Designing a nanobody against an OsmC family peroxiredoxin

The target is an OsmC family peroxiredoxin from Myxococcia: MVEIQVVYEGDLHTRCTHGPSGSALETDAPKDNEGRGERFSPTDLLATSLGSCMLTTMGILARRRGWAFEGARARVEKHMVATPERRIGRLVVALELPAVPGEARPLLERAAHACPVKRSLHPDVAVDVHFRWDV

The starting nanobody, numbered sequentially rather than by an antibody scheme: QVKLQQSGGGLVQPGGSLRLSCAASESISSDYTGGWYRQAPGNQRELVATIFSDGDTYYADSVKGRFTISRDNAKNTVYLQMNNLEPGDTAVYYCNLWRFPSDYGLADYWGQGTQVTVSS

Computed backbone of the complex, before any changes:
């Protein structure tokens, strides 16, 4: 069990503290929702978590196998829908990945899809993942 | 503690066939990826074949068309059928099963190794 404390500090701003580590982050509502727009929004954090999760899961396997993986990057696009209600409709993850042995590619791609954040998303959220190797 | 028990292997003439088996000591979730690796003396361990949880496979170029990986999830077992064996296939063969049973915990199991020797 992991406890995260979230405190509303006014102006549609929150401060979040990760209990085990003491690490903190902050959120703002976007300016188009009358927020400050100076931090990630809550839905931006959801999108961020997907990219981070995929890279972390890939990194764990790469580390175990001795494949160099430093410099791997993810670009995540968050696409909202308004109807029937406002929500994330689609997350596009473009993974830009370093050179690895050819046999490593399919294993690492499978590891990315094993990420628990992806498995935890509502089924109606479309997830499009694109792998670009040797970049 | 999950252990992988390998069986099969041995000495065979060129052109012969062998079937390797790799059984987990207890039931494991079927979302694992299975694989066979081999290591000849003085060489690094190399991937031979992979079978993913959905049944998709991957083969090293050196074994395509000759080796077939398969899985039996009910028996927690992965197989390698090796046909038309060549002296270059001589190595110790290791099975591997891996999965992520928790957020970022990698469960990574290796068999003890099975010698395959192909000689005339």
């Amino acid at each position: 069990m992991v406890e995260i404390q979230v405190v509303y500090e006014g102006d549609l701003h929150t401060r979040c503290t990760h209990g085990p580590s003491g690490s903190a982050l902050e959120t703002d509502a976007p300016k188009d929702n009358e927020g400050r727009g100076e931090r990630f929004s809550p839905t931006d954090l959801l999108a961020t978590s997907l990219g981070s999760c995929m890279l972390t899961t890939m990194g764990i396997l790469a580390r175990r196998r001795g494949w160099a993986f430093e410099g791997a990057r993810a670009r995540v696009e968050k696409h909202m829908v308004a109807t029937p209600e406002r929500r994330i409709g689609r997350l596009v993850v473009a993974l830009e990945l370093p050179a690895v042995p050819g046999e490593a590619r399919p294993l690492l791609e499978r590891a990315a899809h094993a990420c628990p954040v992806k498995r935890s998303l509502h089924p109606d959220v479309a997830v499009d993942v694109h792998f670009r190797w040797d970049v | 503690q999950v252990k992988l028990q390998q069986s099969g292997g041995g000495l065979v003439q060129p052109g012969g066939s062998l079937r390797l088996s790799c059984a987990a000591s207890e039931s494991i979730s079927s979302d694992y990826t299975g694989g066979w690796y081999r290591q000849a003396p003085g060489n690094q361990r190399e991937l031979v074949a992979t079978i993913f949880s959905d049944g998709d496979t991957y083969y090293a170029d050196s074994v395509k068309g000759r080796f077939t990986i398969s899985r039996d999830n009910a028996k927690n077992t992965v197989y390698l059928q090796m046909n038309n064996l060549e002296p270059g296939d001589t190595a110790v063969y290791y099975c591997n099963l891996w999965r992520f049973p928790s957020d970022y915990g990698l469960a990574d199991y290796w068999g003890q190794g099975t010698q395959v020797t192909v000689s005339s």

All structures and outcomes are computed rather than measured, with binding changes reflecting how a model rates each variant's predicted interface.

Round 1. What does P101V, in the binder's CDR3, do? Prediction: It scores far above the starting design and becomes the parent sequence. Neither proline nor valine holds a steady contact with the target, but neighboring F100 gains packing against target A114, while binder W98 loses target A111 and binder L106 loses target L61. Removing proline's backbone constraint may let the loop settle differently.

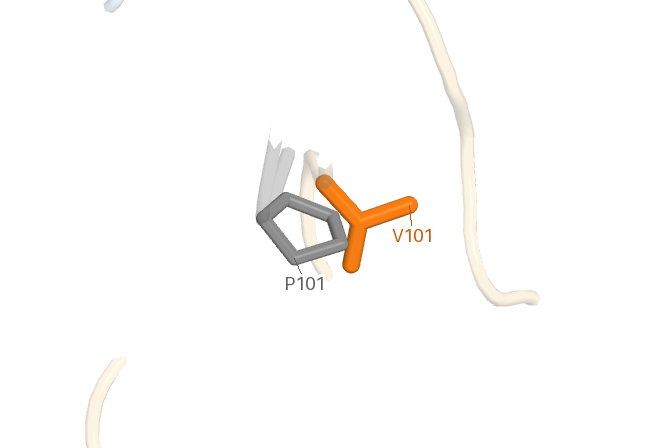
P101V, with no target residue near enough to draw; close-ups show the old side chain in gray, the new in orange and target residues in blue. Each close-up shows one of several predicted models, with close polar atoms joined by dashes; a bond that most other predictions lack is treated as absent in the text.

Round 2. How does F52G/F100T, spanning CDR2 and CDR3, fare? Prediction: Far below the parent sequence. Binder F52 lay against target P106, L107 and R110, and binder F100 against target T57, I60, A111 and A114. The variant cannot be placed reliably on the target. Losing so much nonpolar surface is a likely cause, though the two effects cannot be separated.

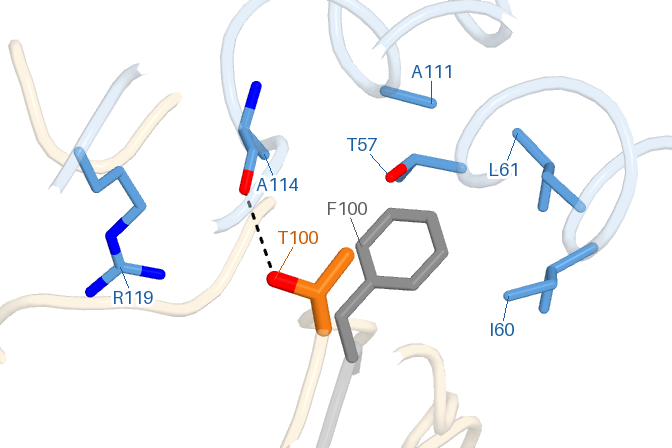
F100T with target T57, I60, L61, A111, A114 and R119.

Round 3. What if Y58K/Y104E puts charges in CDR2 and CDR3? Prediction: Binding is expected to weaken greatly. Binder Y58 rested on target E103 and P106, and binder Y104 on target C53, T56, I60 and P116. Neither new residue finds a stable partner, the nanobody shifts, and its D108 stops packing against target R64. The rings may help position this parent sequence.

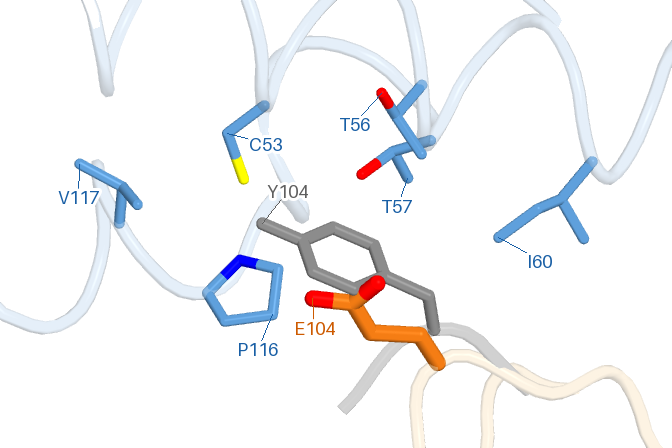
Y104E with target C53, T56, T57, I60, P116 and V117.

Round 4. What comes of N96D/D108E in CDR3? Prediction: The pair scores below the parent sequence. Binder position 96 trades a hydrogen bond to target R65 for a salt bridge. Binder E108 keeps the bridges to target R64 and R65 without aspartate's packing on R64, and binder L106 gains contact with target L61 and a backbone hydrogen bond to target R64. These mostly favorable contacts do not explain the decline.

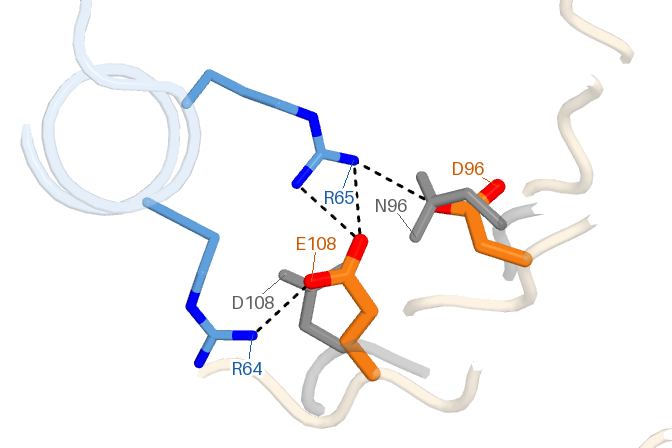
N96D/D108E with target R64 and R65.

Round 5. Does D103T in CDR3 change anything? Prediction: It is predicted to impair binding. Both side chains only graze target P116, while binder L106 loses its packing against target I60. The effect may be indirect, through the loop's shape.

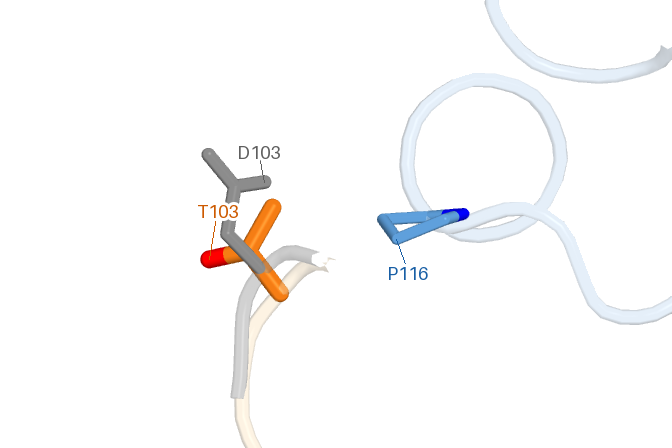
D103T beside target P116.

Round 6. How does CDR3 respond to D108Y? Prediction: The variant scores far below the parent sequence. Tyrosine lies against target R64 and R65 and hydrogen-bonds to R65, but aspartate's salt bridges are gone. Binder N96 also loses its bond to target R65 and binder Y58 leaves target E103, although binder L106 gains target L61. A neutral ring seems a poor substitute for negative charge beside these arginines.

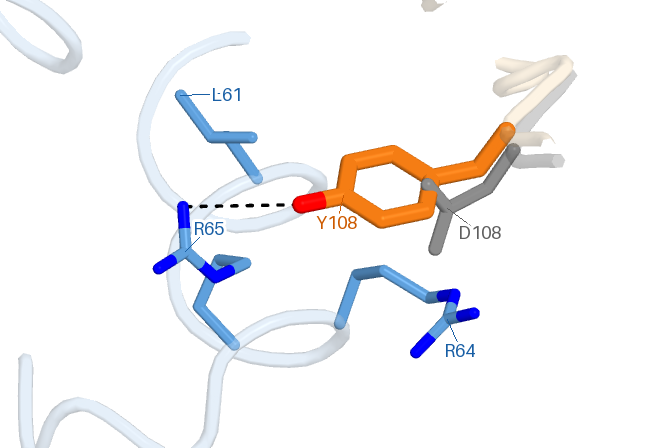
D108Y with target L61, R64 and R65.

Round 7. What is the effect of Y104R in CDR3? Prediction: A large loss in modelled binding. Tyrosine covered target C53, T56, I60 and P116, whereas arginine makes no lasting contact, plausibly because this uncharged patch offers it no partner. Binder F100 also loses target A114, and new packing of framework Y37 and W110 against target R65 does not compensate.

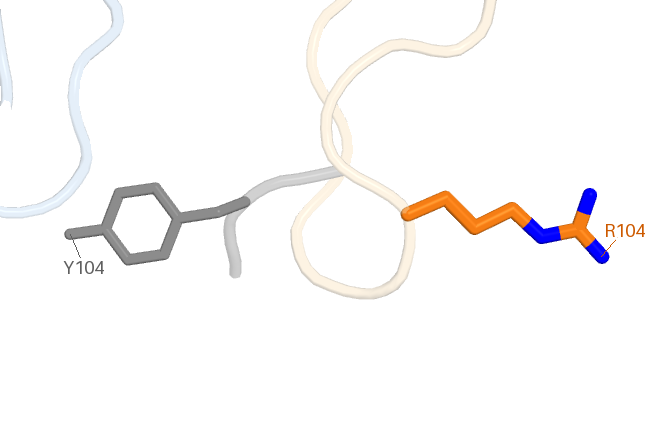
Y104R, with the earlier binder superimposed on the new pose.

Round 8. What about D103S in CDR3? Prediction: Serine scores below the parent sequence. Like aspartate and threonine, it merely brushes target P116, and binder L106 again loses target I60. The repeated pattern suggests that aspartate supports the loop's conformation despite hardly meeting the target.

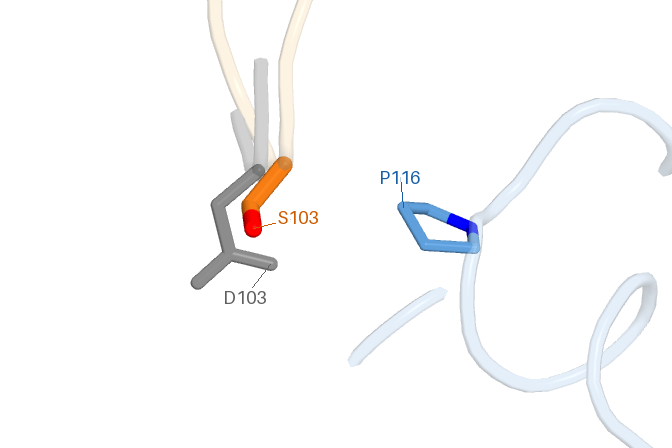
D103S beside target P116.

Round 9. What happens when Y104V/L106W redistributes bulk along CDR3? Prediction: The pair is predicted to impair binding severely. Binder Y104 covered the patch around target T56 and P116, and binder L106 met target I60 and R64. No dependable arrangement emerges for the variant. Valine may be too short or tryptophan too large, but neither is tested alone.

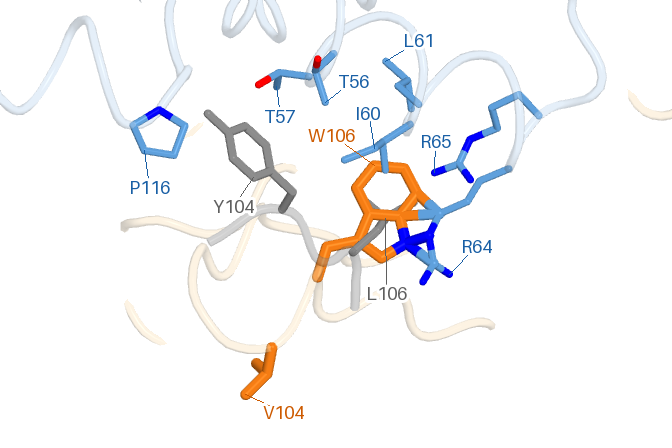
Y104V/L106W with target T56, I60, L61, R64 and P116.

Round 10. Where does D56W/G105V, in CDR2 and CDR3, land? Prediction: It scores far below the parent sequence. Binder D56 formed a salt bridge with target R110, which tryptophan only skims. Valine loses glycine's faint contact with target I60, and binder F100 leaves target A114. The missing charge pair, a stiffer loop or both could be responsible.

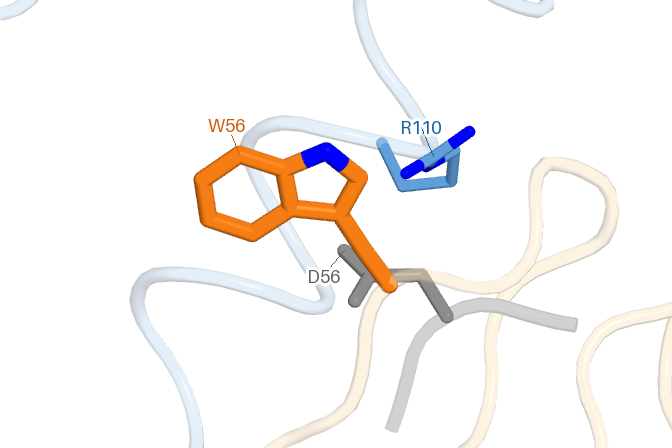
D56W beside target R110.

Round 11. What does F100W/L106M do in CDR3? Prediction: It is predicted to improve binding, and both replacements join P101V in the parent sequence. Tryptophan keeps phenylalanine's contacts with target T57, I60, A111 and A114 and adds L61. Methionine retains target I60 and R64, reaches L61 too, and hydrogen-bonds to R64 through its backbone. Binder Y37 gains packing on target R65, while binder D108 loses packing on target R64. Together, a broader ring and a flexible chain may fill this largely nonpolar helical surface better.

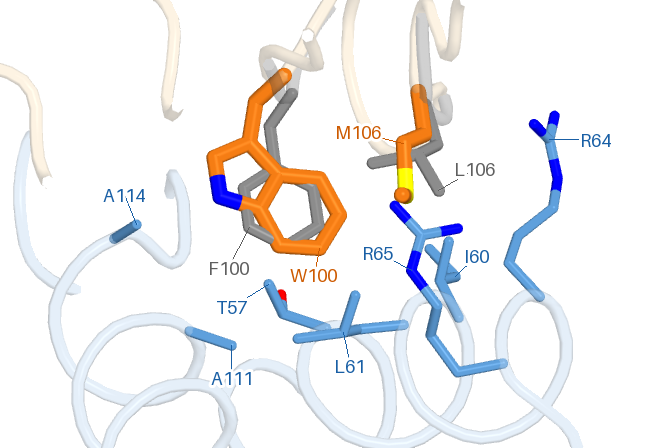
F100W/L106M with target T57, I60, L61, R64, A111 and A114.

Round 12. How does F52Q/Y58R in CDR2 compare? Prediction: It falls far below the new parent sequence. Glutamine keeps phenylalanine's contact with target R110 but not L107, and arginine sits against target P106 as tyrosine did. That small change in contacts hardly explains the drop. Greater polarity, or positive charge near target R110, may contribute.

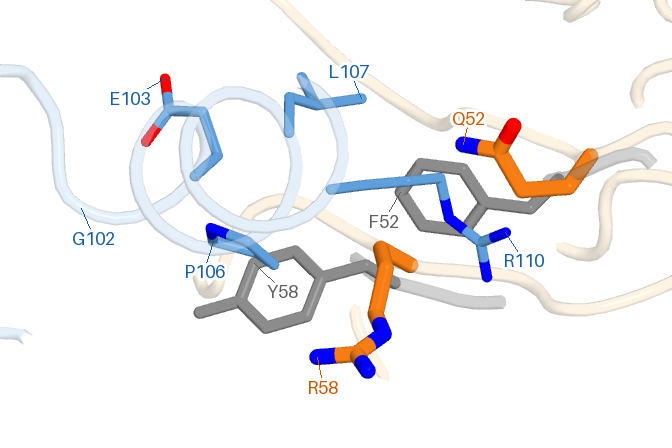
F52Q/Y58R with target E103, P106, L107 and R110.

Round 13. What follows from Y58T/Y104E, in CDR2 and CDR3? Prediction: It scores about level with the parent sequence, which is retained. Threonine still meets target P106, while glutamate gives up tyrosine's patch and only brushes target I60. Binder L47 gains target W67, and binder F52 gains target P106. The contrast with round 3 could reflect the different residue at binder position 58, or support from binder W100 and M106.

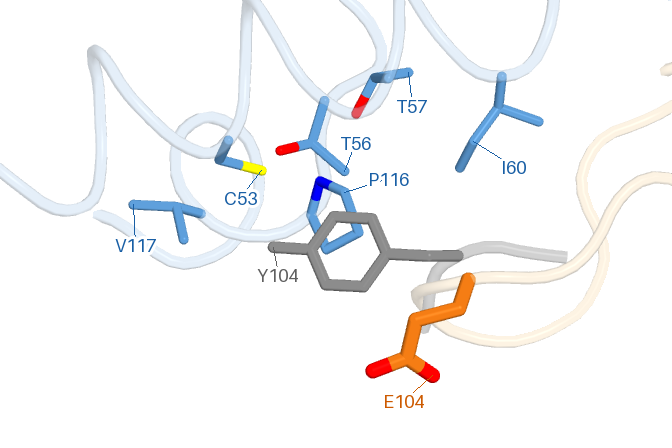
Y104E with target C53, T56, T57, I60, P116 and V117.

Round 14. And F52M/W98Y, in CDR2 and CDR3? Prediction: This variant scores above the parent sequence and takes its place. Methionine keeps target R110 but loses L107. Tyrosine only lightly touches target L61, R65 and L107, where tryptophan packed against L61. The benefit may arise nearby: binder L47 gains target W67, binder Y58 hydrogen-bonds to target R110, and binder D108 again packs against target R64. Neither replacement can be credited alone.

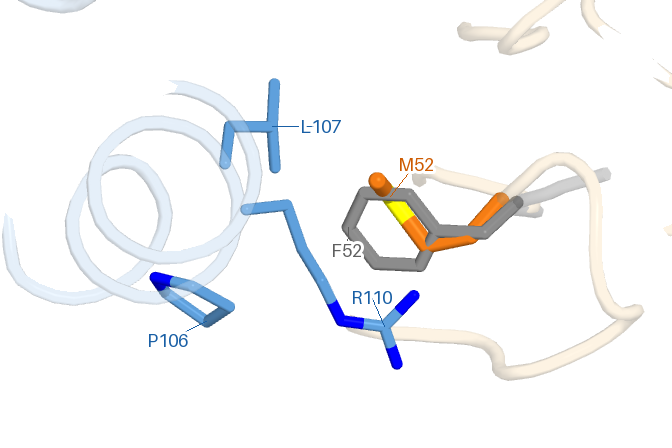
F52M with target P106, L107 and R110.

Round 15. What results from Y59K/M106E, in CDR2 and CDR3? Prediction: Computed binding drops sharply, and the variant has no trustworthy placement. Binder Y59 only grazed target E103, whereas binder M106 nestled against target I60, L61 and R64. Putting a charge beside the nonpolar residues there may be costly, though the lysine could also contribute.

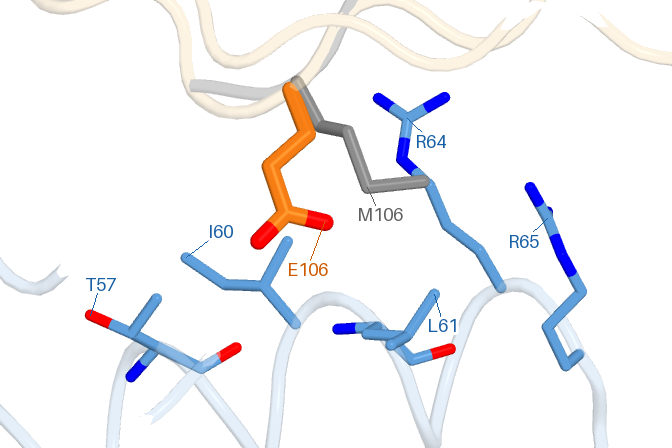
M106E, overlaid on the earlier design's pose, with target T57, I60, L61, R64 and R65.

Round 16. How does T50L in CDR2 turn out? Prediction: It scores far below the parent sequence. Leucine contacts target L107 just as threonine did, but binder L47 loses target W67 and L107, and binder Y58 loses its hydrogen bond to target R110. The larger side chain may crowd its neighbors out of position.

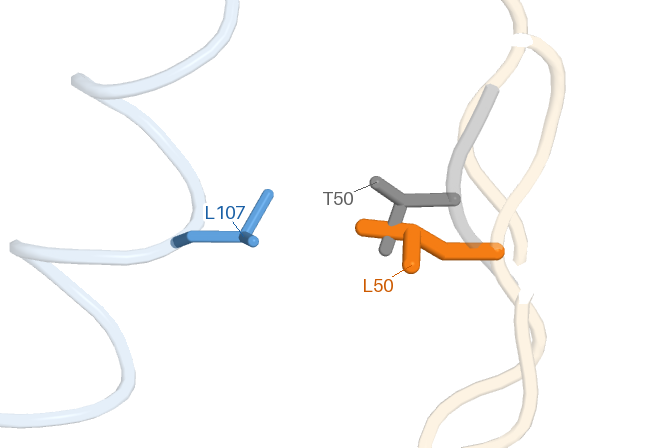
T50L beside target L107.

The best design comes from round 14, carries F52M/W98Y/F100W/P101V/L106M, and scores far above the start with a confidently predicted interface: QVKLQQSGGGLVQPGGSLRLSCAASESISSDYTGGWYRQAPGNQRELVATIMSDGDTYYADSVKGRFTISRDNAKNTVYLQMNNLEPGDTAVYYCNLYRWVSDYGMADYWGQGTQVTVSS

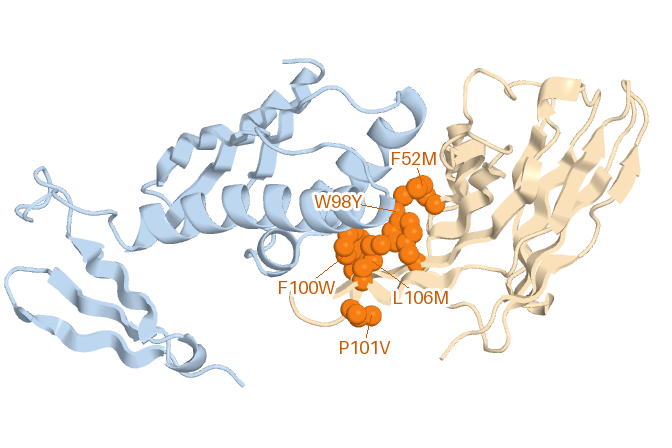
The final complex, with the target pale blue, the binder pale orange and side chains that differ from the start as orange spheres.

What does this target want from a binder? The predictions favor nonpolar coverage of the helical surface around target I60 and L61, supplied by binder W100 and M106 together, with valine rather than proline at binder position 101. Binder Y104 extends that coverage to target C53, T56 and P116, although one later variant does without it.

They also favor acidic partners for the target's arginines: binder D108 for target R64 and R65, and binder D54 and D56 for target R110. Binder Y37, N96 and W110 add hydrogen bonding or packing at target R65, as binder M52 and Y58 do at target R110. Beside target L107, the preferred combination is a small threonine at binder position 50 with framework L47.

In the binder, the predictions argue against leucine at 50, serine or threonine at 103, arginine at 104 and tyrosine at 108. Less certainly, because the evidence comes from paired replacements, they discourage stripping nonpolar bulk from 52 and 100, putting positive charge at 58, removing the acid at 56, or introducing one at 106.